# Side-chain edits at the interface of a nanobody and a peptidase A2 domain

The target was a peptidase A2 domain-containing protein from Candidatus Pacearchaeota, possibly a single domain of it: MEVYEFAGDLRVMAHFILRVEELSRFVPINAIVDTGSPITLIGPLDTKKMRISKIQLKKLDGRHKPVNIGGGKIKTKIIEKSKLKFGNEFEVEMPVEIPIEDEDNPTQPSLLGVDFMLTTKAKLFFDPHKKEAYFEIED

The starting binder was a 116-residue nanobody (VHH): QVQLQESGGGLVQAGGSLRLSCAASGNDLVGYGMGWYRQAPGKEREFVAGIFDSTTFLADSVKGRFTISRDNAKNTVYLQMNSLKPEDTAVYYCAAEDFEEGRLYWGQGTQVTVSS

Here is the predicted structure of the unmutated complex.
């Protein structure tokens, strides 16, 4: 993981490749590691890279109510089976969510949320003074 | 513009191996996502393998049998296919994607036929 300044704020960033079986694609994602988000969200700009057709989008289940991601509420569709690969050393299969496109926040970054940490049993270590961060995965 | 040329396809018996190559010209492949896709007759094109930087990704159907690699000095991506099965028979396409510009480039394809 990398720690760097984004828009004047210090961020913990994770780099992974997303693979969704239904889309027959892979997409490199740079996501903010966000303990304020209950979900892993693929932001609007990264979602465009996935090239989801209108037909594919209609087949996805949506949430009935917006999800709260720490900075606001957002309506999403759920991709139930996605593979997130972090380098060649670690991968996990888990749901991710994509926004139903919303003009109010077209630049929402991708987020690696608490659902990832629960699924992988990862512990986040973050030292902003040293600009260091990493996950420790038990078991 | 990126131009892609596949090679290394052919006829092979089940259990055999082939190595596909995808040579790029026009631009170097640094920063591109490279992938292999395949299309059998009457089926949709499906993902086989991908590589971005040094990170690789394989479809479940080929995991443990296929390996993707790249040689940046030769501007070439390879698909090593081992333990081939008749269901691997397809036209294999190389693809290059510039994720920043959103451009996707395809090769012309190379036929792989696996006989029993």
């Amino acid at each position: 993981m990398e720690v760097y300044e984004f828009a004047g704020d210090l961020r913990v960033m994770a780099h992974f490749i997303l693979r969704v079986e239904e889309l027959s694609r892979f997409v490199p994602i740079n996501a903010i590691v966000d303990t304020g988000s209950p979900i892993t969200l693929i932001g609007p700009l990264d979602t465009k890279k996935m090239r989801i057709s209108k037909i594919q989008l209609k087949k996805l289940d949506g949430r009935h109510k917006p999800v709260n991601i720490g900075g606001g509420k957002i309506k999403t569709k759920i991709i139930e089976k996605s593979k997130l690969k972090f380098g060649n050393e670690f991968e996990v299969e888990m749901p991710v969510e994509i926004p139903i496109e919303d003009e109010d926040n077209p630049t929402q970054p991708s987020l690696l949320g608490v659902d990832f940490m629960l699924t992988t049993k990862a512990k986040l270590f973050f030292d902003p003074h040293k600009k260091e961060a990493y996950f420790e995965i038990e078991d | 513009q990126v131009q892609l040329q596949e090679s290394g396809g052919g006829l092979v018996q089940a259990g055999g191996s082939l190595r596909l190559s995808c040579a790029a010209s026009g631009n170097d492949l640094v920063g591109y996502g490279m992938g292999w896709y395949r299309q059998a007759p009457g089926k949709e094109r499906e993902f086989v393998a991908g590589i971005f930087d040094s990170t690789t990704f394989l479809a479940d159907s080929v995991k443990g049998r296929f390996t993707i690699s790249r040689d940046n000095a030769k501007n070439t991506v390879y698909l090593q296919m081992n333990s081939l099965k008749p269901e691997d028979t397809a036209v294999y396409y190389c693809a290059a994607e510039d994720f920043e510009e959103g451009r996707l480039y395809w090769g012309q394809g190379t036929q792989v036929t696996v006989s029993s």

Residues were numbered sequentially along each chain, not by an antibody convention. All structures were computational predictions, and every outcome was calculated from the modelled interface rather than measured.

The site on the target comprised strand residues His15, Ile17, Arg19, Val27, Pro28, Lys83, Lys85 and Glu91, loop residues Ser24, Arg25, Phe26, Arg51, Gly87 and Asn88, and the helical Lys48 and Lys49. It thus combined nonpolar surface with many basic side chains. The starting nanobody engaged it through CDR2, CDR3 and part of the framework. Each design was made from, and compared with, the best one so far, termed the incumbent.

## 1. F52Y

The CDR2 edit F52Y was predicted to bind better than the starting design and was carried forward. The binder's Phe52 had rested against the target's Ile17 and Pro28, and Tyr52 did the same. The aromatic ring suited these nonpolar partners in both cases, but the contacts did not explain the benefit of the added hydroxyl.

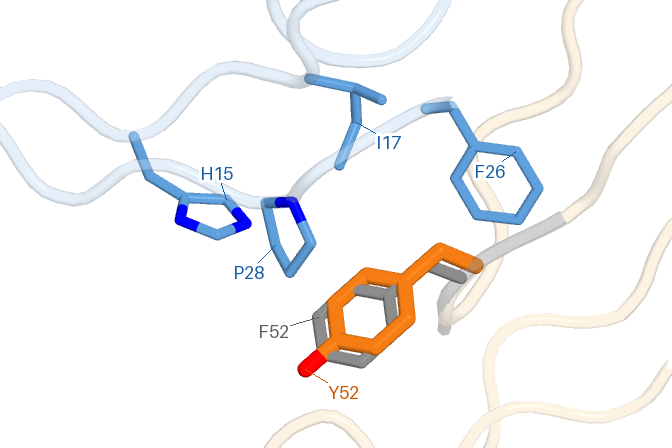
F52Y near the target's His15, Ile17, Phe26 and Pro28, with the old side chain in gray, the new one in orange and target residues in blue. These views use one predicted model apiece and draw its polar contacts as dashes; a bond that most other predictions lack is treated as absent in the text.

## 2. L104E

With L104E in CDR3, predicted affinity rose, and the design became the incumbent. The binder's Leu104 had only grazed the target's Arg25 and Arg51. Glu104 formed salt bridges with both and also lay against Arg51. The gain probably came from offering these positive side chains a carboxylate, where leucine had offered no complementary charge.

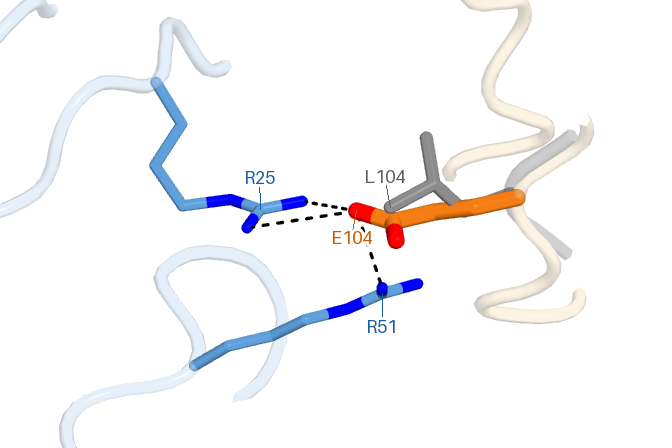
L104E beside the target's Arg25 and Arg51.

## 3. T55Y

T55Y, in CDR2, was computed to be strongly unfavorable and was discarded. The binder's Thr55 had nestled against the target's Ile17, Lys85 and Gly87, whereas the tyrosine variant could not be placed reliably on the target. A space that accommodated a small, branched side chain may have been too tight for an aromatic ring.

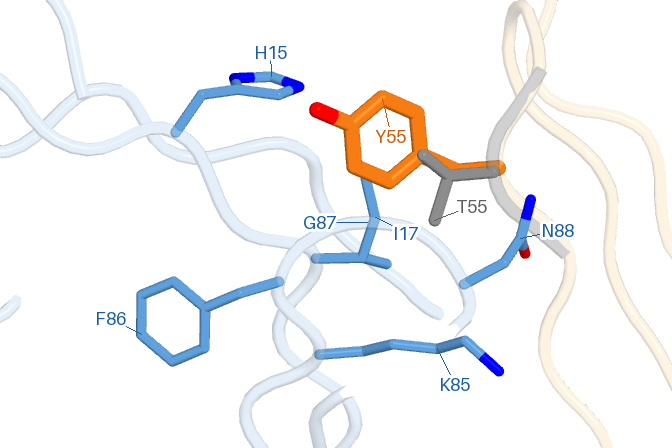
T55Y among the target's His15, Ile17, Lys85, Phe86, Gly87 and Asn88.

## 4. G33R

The CDR1 edit G33R came out far behind in the prediction, leaving the incumbent in place. The binder's Gly33 had made only marginal contact with the target's Phe26, and with arginine the model found no dependable binding arrangement. Adding a side chain here may have crowded the interface or disturbed a backbone shape that depended on glycine.

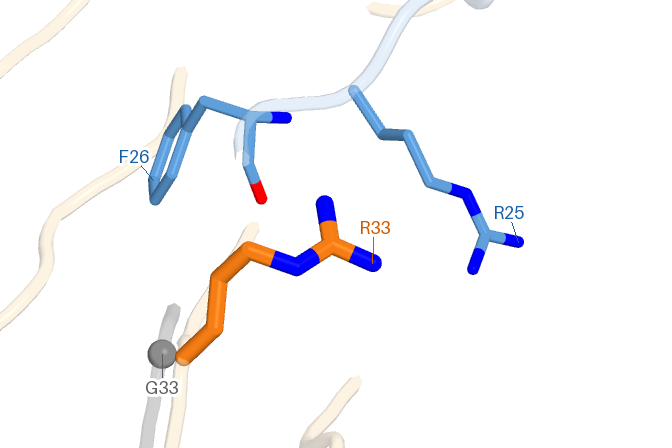
G33R near the target's Arg25 and Phe26.

## 5. G33S and F99Y

A design combining G33S in CDR1 with F99Y in CDR3 was predicted to bind far worse, and neither edit was kept. In the incumbent, Gly33 had skirted the target's Phe26, while the binder's Phe99 had covered the target's Phe26, Val27 and Pro28. The variant's placement was too uncertain to yield new contacts. Position 33 might have been intolerant even of serine, or a hydroxyl at 99 might have fitted poorly, but the two effects could not be separated.

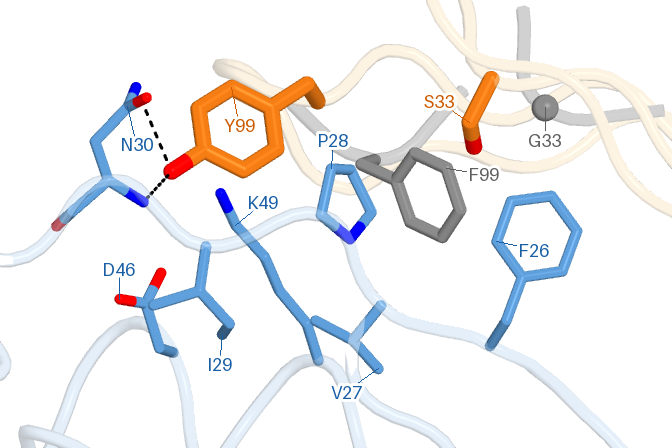
G33S and F99Y, with target residues including Phe26, Val27, Pro28 and Lys49.

## 6. E97F

Predicted affinity was higher with the CDR3 edit E97F, which was adopted. The binder's Glu97 had formed salt bridges with the target's Arg25 and Arg51; Phe97 gave these up and lay against the target's Phe26. Elsewhere, the binder's framework residue Tyr37 gained a hydrogen bond to the backbone of the target's Ser24, and the binder's Glu104 lost its packing against Arg51 while retaining its salt bridges.

With Glu104 already serving the arginines, a further acid may have been worth less than an aromatic contact. A salt bridge was therefore not necessarily the best use of a position.

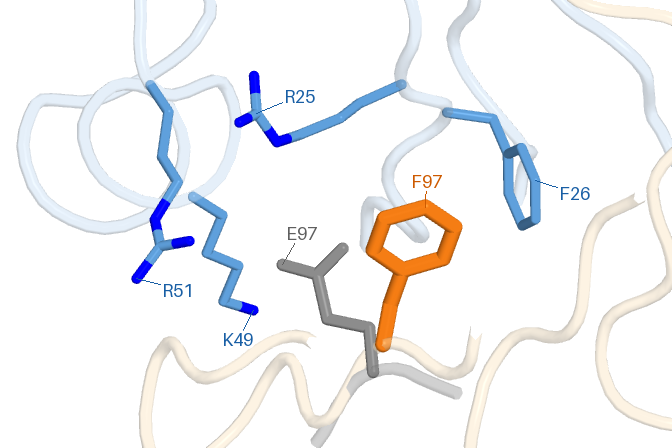
E97F with the target's Arg25, Phe26, Lys49 and Arg51.

## 7. F57L and G102L

F57L in CDR2 and G102L in CDR3 together came out ahead in the prediction, and both were carried forward. The binder's Phe57, which by this stage contacted the target's Ile17 and Phe26, gave way to a leucine that kept those partners and also reached Lys85. The binder's Leu102 preserved glycine's backbone hydrogen bond to the target's Arg51 and added packing against Lys48 and Lys49. The binder's Phe99 also gained contact with that Lys49.

Lysine carries its charge at the end of a hydrocarbon chain, which can make a good surface for leucine. Such packing plausibly contributed, although neither edit could be credited alone.

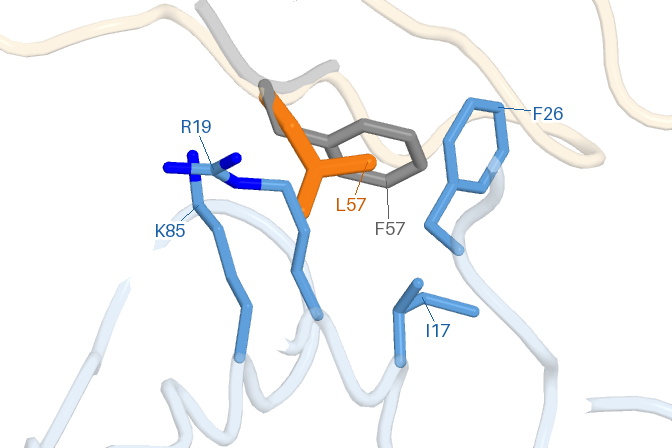
F57L beside the target's Ile17, Arg19, Phe26 and Lys85.

## 8. T55V

T55V left predicted affinity essentially unchanged and was not adopted. The binder's Val55 met the target's Ile17, Lys85 and Gly87 just as threonine had. Valine resembles threonine in shape but lacks the hydroxyl, so this result, together with T55Y, suggested that size mattered more than polarity at this CDR2 position.

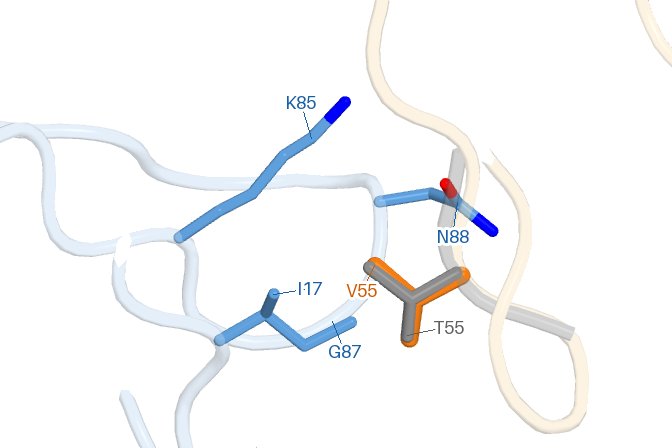
T55V with the target's Ile17, Lys85, Gly87 and Asn88.

## 9. F99M and L102E

Predicted affinity fell when F99M and L102E were combined in CDR3, so the incumbent stood. The binder's Met99 retained the target's Phe26 and Pro28 but lost Val27 and Lys49. Its Glu102 kept leucine's contacts with the target's Lys48, Lys49 and Arg51, yet formed no salt bridge with them.

Other binder residues also lost interactions: Thr55 with the target's Lys85, Leu57 with Phe26, and Glu104 its salt bridge with Arg51. Flexible methionine may have covered the nonpolar patch less well than a flat ring, but the share of each edit was unresolved.

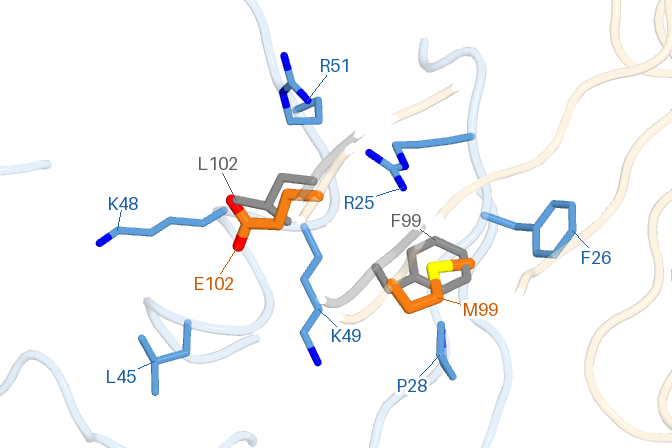
F99M and L102E, with target residues including Phe26, Pro28, Lys48, Lys49 and Arg51.

## 10. Y52K

Y52K, in CDR2, was predicted to bind far worse and was rejected. The binder's Tyr52 had lain across the target's Ile17 and Pro28, and no trustworthy complex emerged with lysine. Since phenylalanine and tyrosine had both fitted, the likely cause was the loss of a ring, perhaps compounded by bringing positive charge to an already basic site.

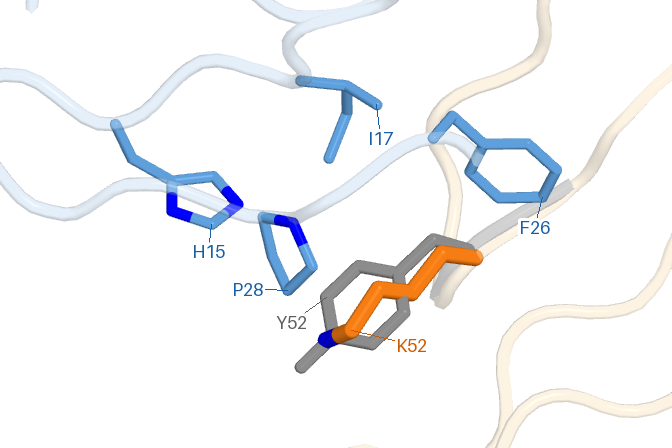
Y52K laid onto the earlier design's pose, near the target's His15, Ile17, Phe26 and Pro28.

## 11. D53E and T56L

The CDR2 pair D53E and T56L was computed to be roughly neutral, and the incumbent was retained. Neither aspartate nor glutamate at binder position 53 contacted the target consistently. The binder's Leu56 lost threonine's side-chain hydrogen bond to the target's Asn88 but kept the backbone hydrogen bonds to Lys85 and Asn88, which may have been the more important ones.

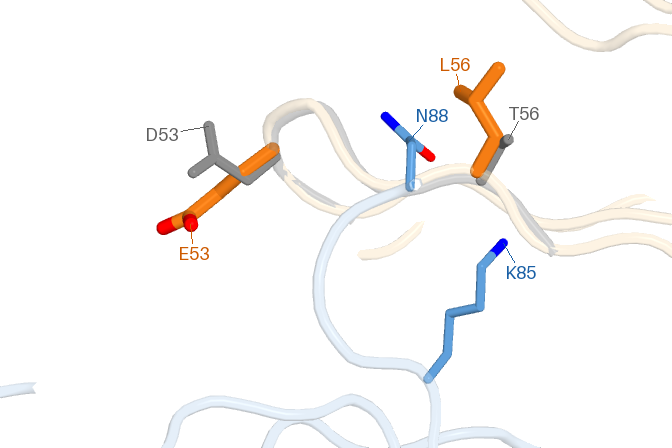
D53E and T56L, with the target's Lys85 and Asn88.

## 12. T56L

On its own, T56L came out about level in the prediction and was not kept. The binder's backbone again held the target's Lys85 and Asn88 without help from the threonine hydroxyl. In CDR3, Glu104 regained packing against the target's Arg51, while Phe97 lost a contact it had by then acquired with Arg25. The result implied that the hydroxyl was dispensable and that D53E had made little difference in the preceding design.

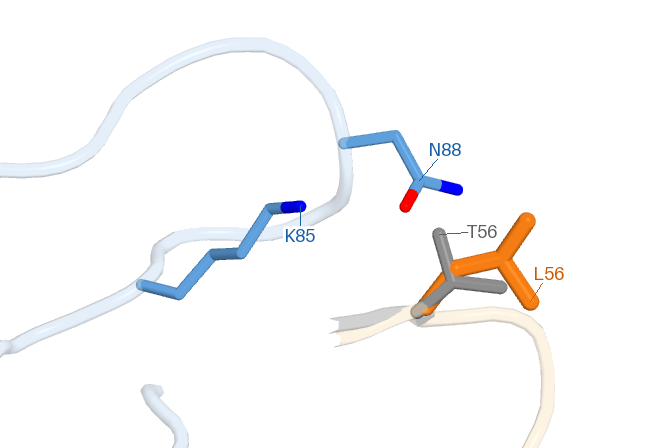
T56L beside the target's Lys85 and Asn88.

## 13. M34L

Predicted affinity held about steady with the CDR1 edit M34L, and the incumbent remained. Methionine and leucine at binder position 34 both merely brushed the target's Phe26. An exchange between similar hydrophobic residues with so little target contact presumably had little to alter.

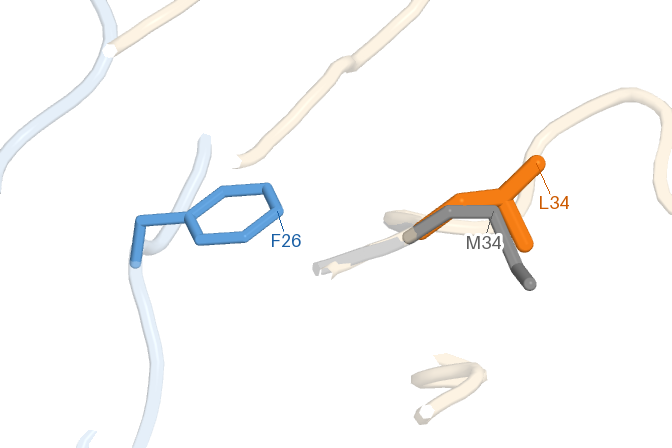
M34L near the target's Phe26.

## 14. S54D and T55V

Combining S54D with T55V in CDR2 made no appreciable difference to predicted affinity, and neither was adopted. The binder's Asp54 kept serine's backbone hydrogen bond to the target's Asn88, and Val55 reproduced threonine's contacts with Ile17, Lys85 and Gly87. Because T55V had been neutral alone, the aspartate appeared to add little, consistent with its forming no salt bridge.

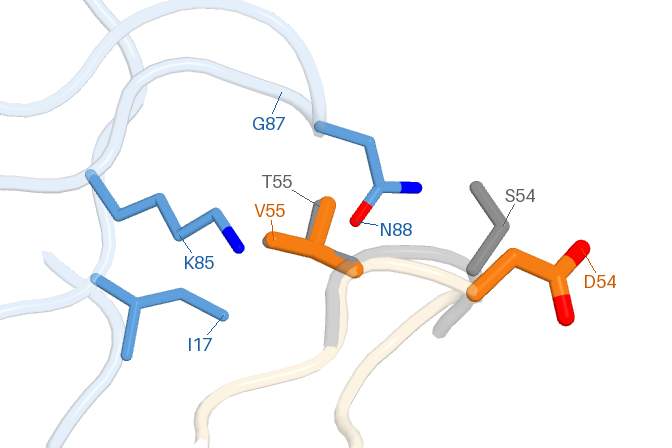
S54D and T55V, with the target's Ile17, Lys85, Gly87 and Asn88.

## 15. F99E

With F99E in CDR3, predicted affinity was lower, and the edit was dropped. The binder's Phe99 had spanned the target's Phe26, Val27, Pro28 and Lys49, of which Glu99 retained only Pro28. The binder's Leu102 also lost the target's Lys48, although Leu57 gained contact with Arg19. Despite the nearby lysine, this position appeared to need broad nonpolar coverage more than negative charge.

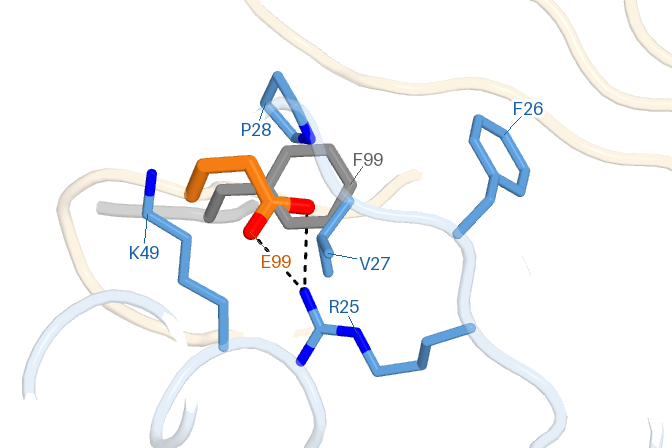
F99E with the target's Arg25, Phe26, Val27, Pro28 and Lys49.

## 16. E104R

The CDR3 edit E104R was computed to be highly unfavorable and was not retained. The binder's Glu104 had formed salt bridges with the target's Arg25 and Arg51; after the charge reversal, the model could not settle on a credible complex. The order of glutamate, then leucine, then arginine fitted a simple electrostatic reading, running from attraction to repulsion.

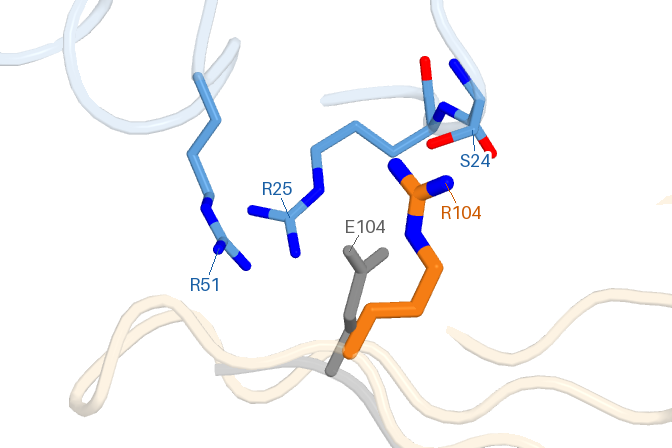
E104R laid onto the earlier design's pose, near the target's Ser24, Arg25 and Arg51.

## The final design and the target's preferences

Design 7 was the best overall, carrying F52Y, F57L, E97F, G102L and L104E. It was predicted to bind far better than the starting nanobody, and its interface was modelled with confidence.

Its sequence was: QVQLQESGGGLVQAGGSLRLSCAASGNDLVGYGMGWYRQAPGKEREFVAGIYDSTTLLADSVKGRFTISRDNAKNTVYLQMNSLKPEDTAVYYCAAFDFEELREYWGQGTQVTVSS

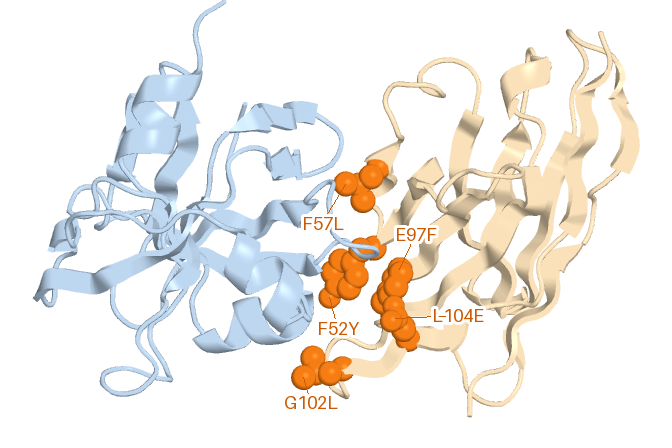
The whole final complex, with the target in pale blue, the binder in pale orange and the side chains that differed from the start as orange spheres.

The predictions favored nonpolar coverage of the target's Ile17, Phe26, Val27 and Pro28, supplied by aromatic residues at binder positions 52, 97 and 99, with tyrosine preferred at 52. Leucines at 57 and 102, beneficial as a pair, extended the packing to the target's lysines. An acid was favored at 104, facing the target's Arg25 and Arg51.

Binder position 55 suited a small branched residue, whereas 54 and 56 held the target's Lys85 and Asn88 through backbone hydrogen bonds and tolerated the replacements tried. The unedited framework also contributed: Tyr37 met the target's Ser24, Phe47 lay against Arg19 and Phe26, and Asp60 and Lys63 formed salt bridges with Lys83 and Glu91, respectively.

The predictions argued against bulk at binder position 55, positive charge at 52 or 104, and replacing Phe99 with an acid. Glycine remained the safest choice at 33. Although the site was rich in basic residues, they favored adding negative charge only where it formed salt bridges, and keeping rings against the nonpolar surface.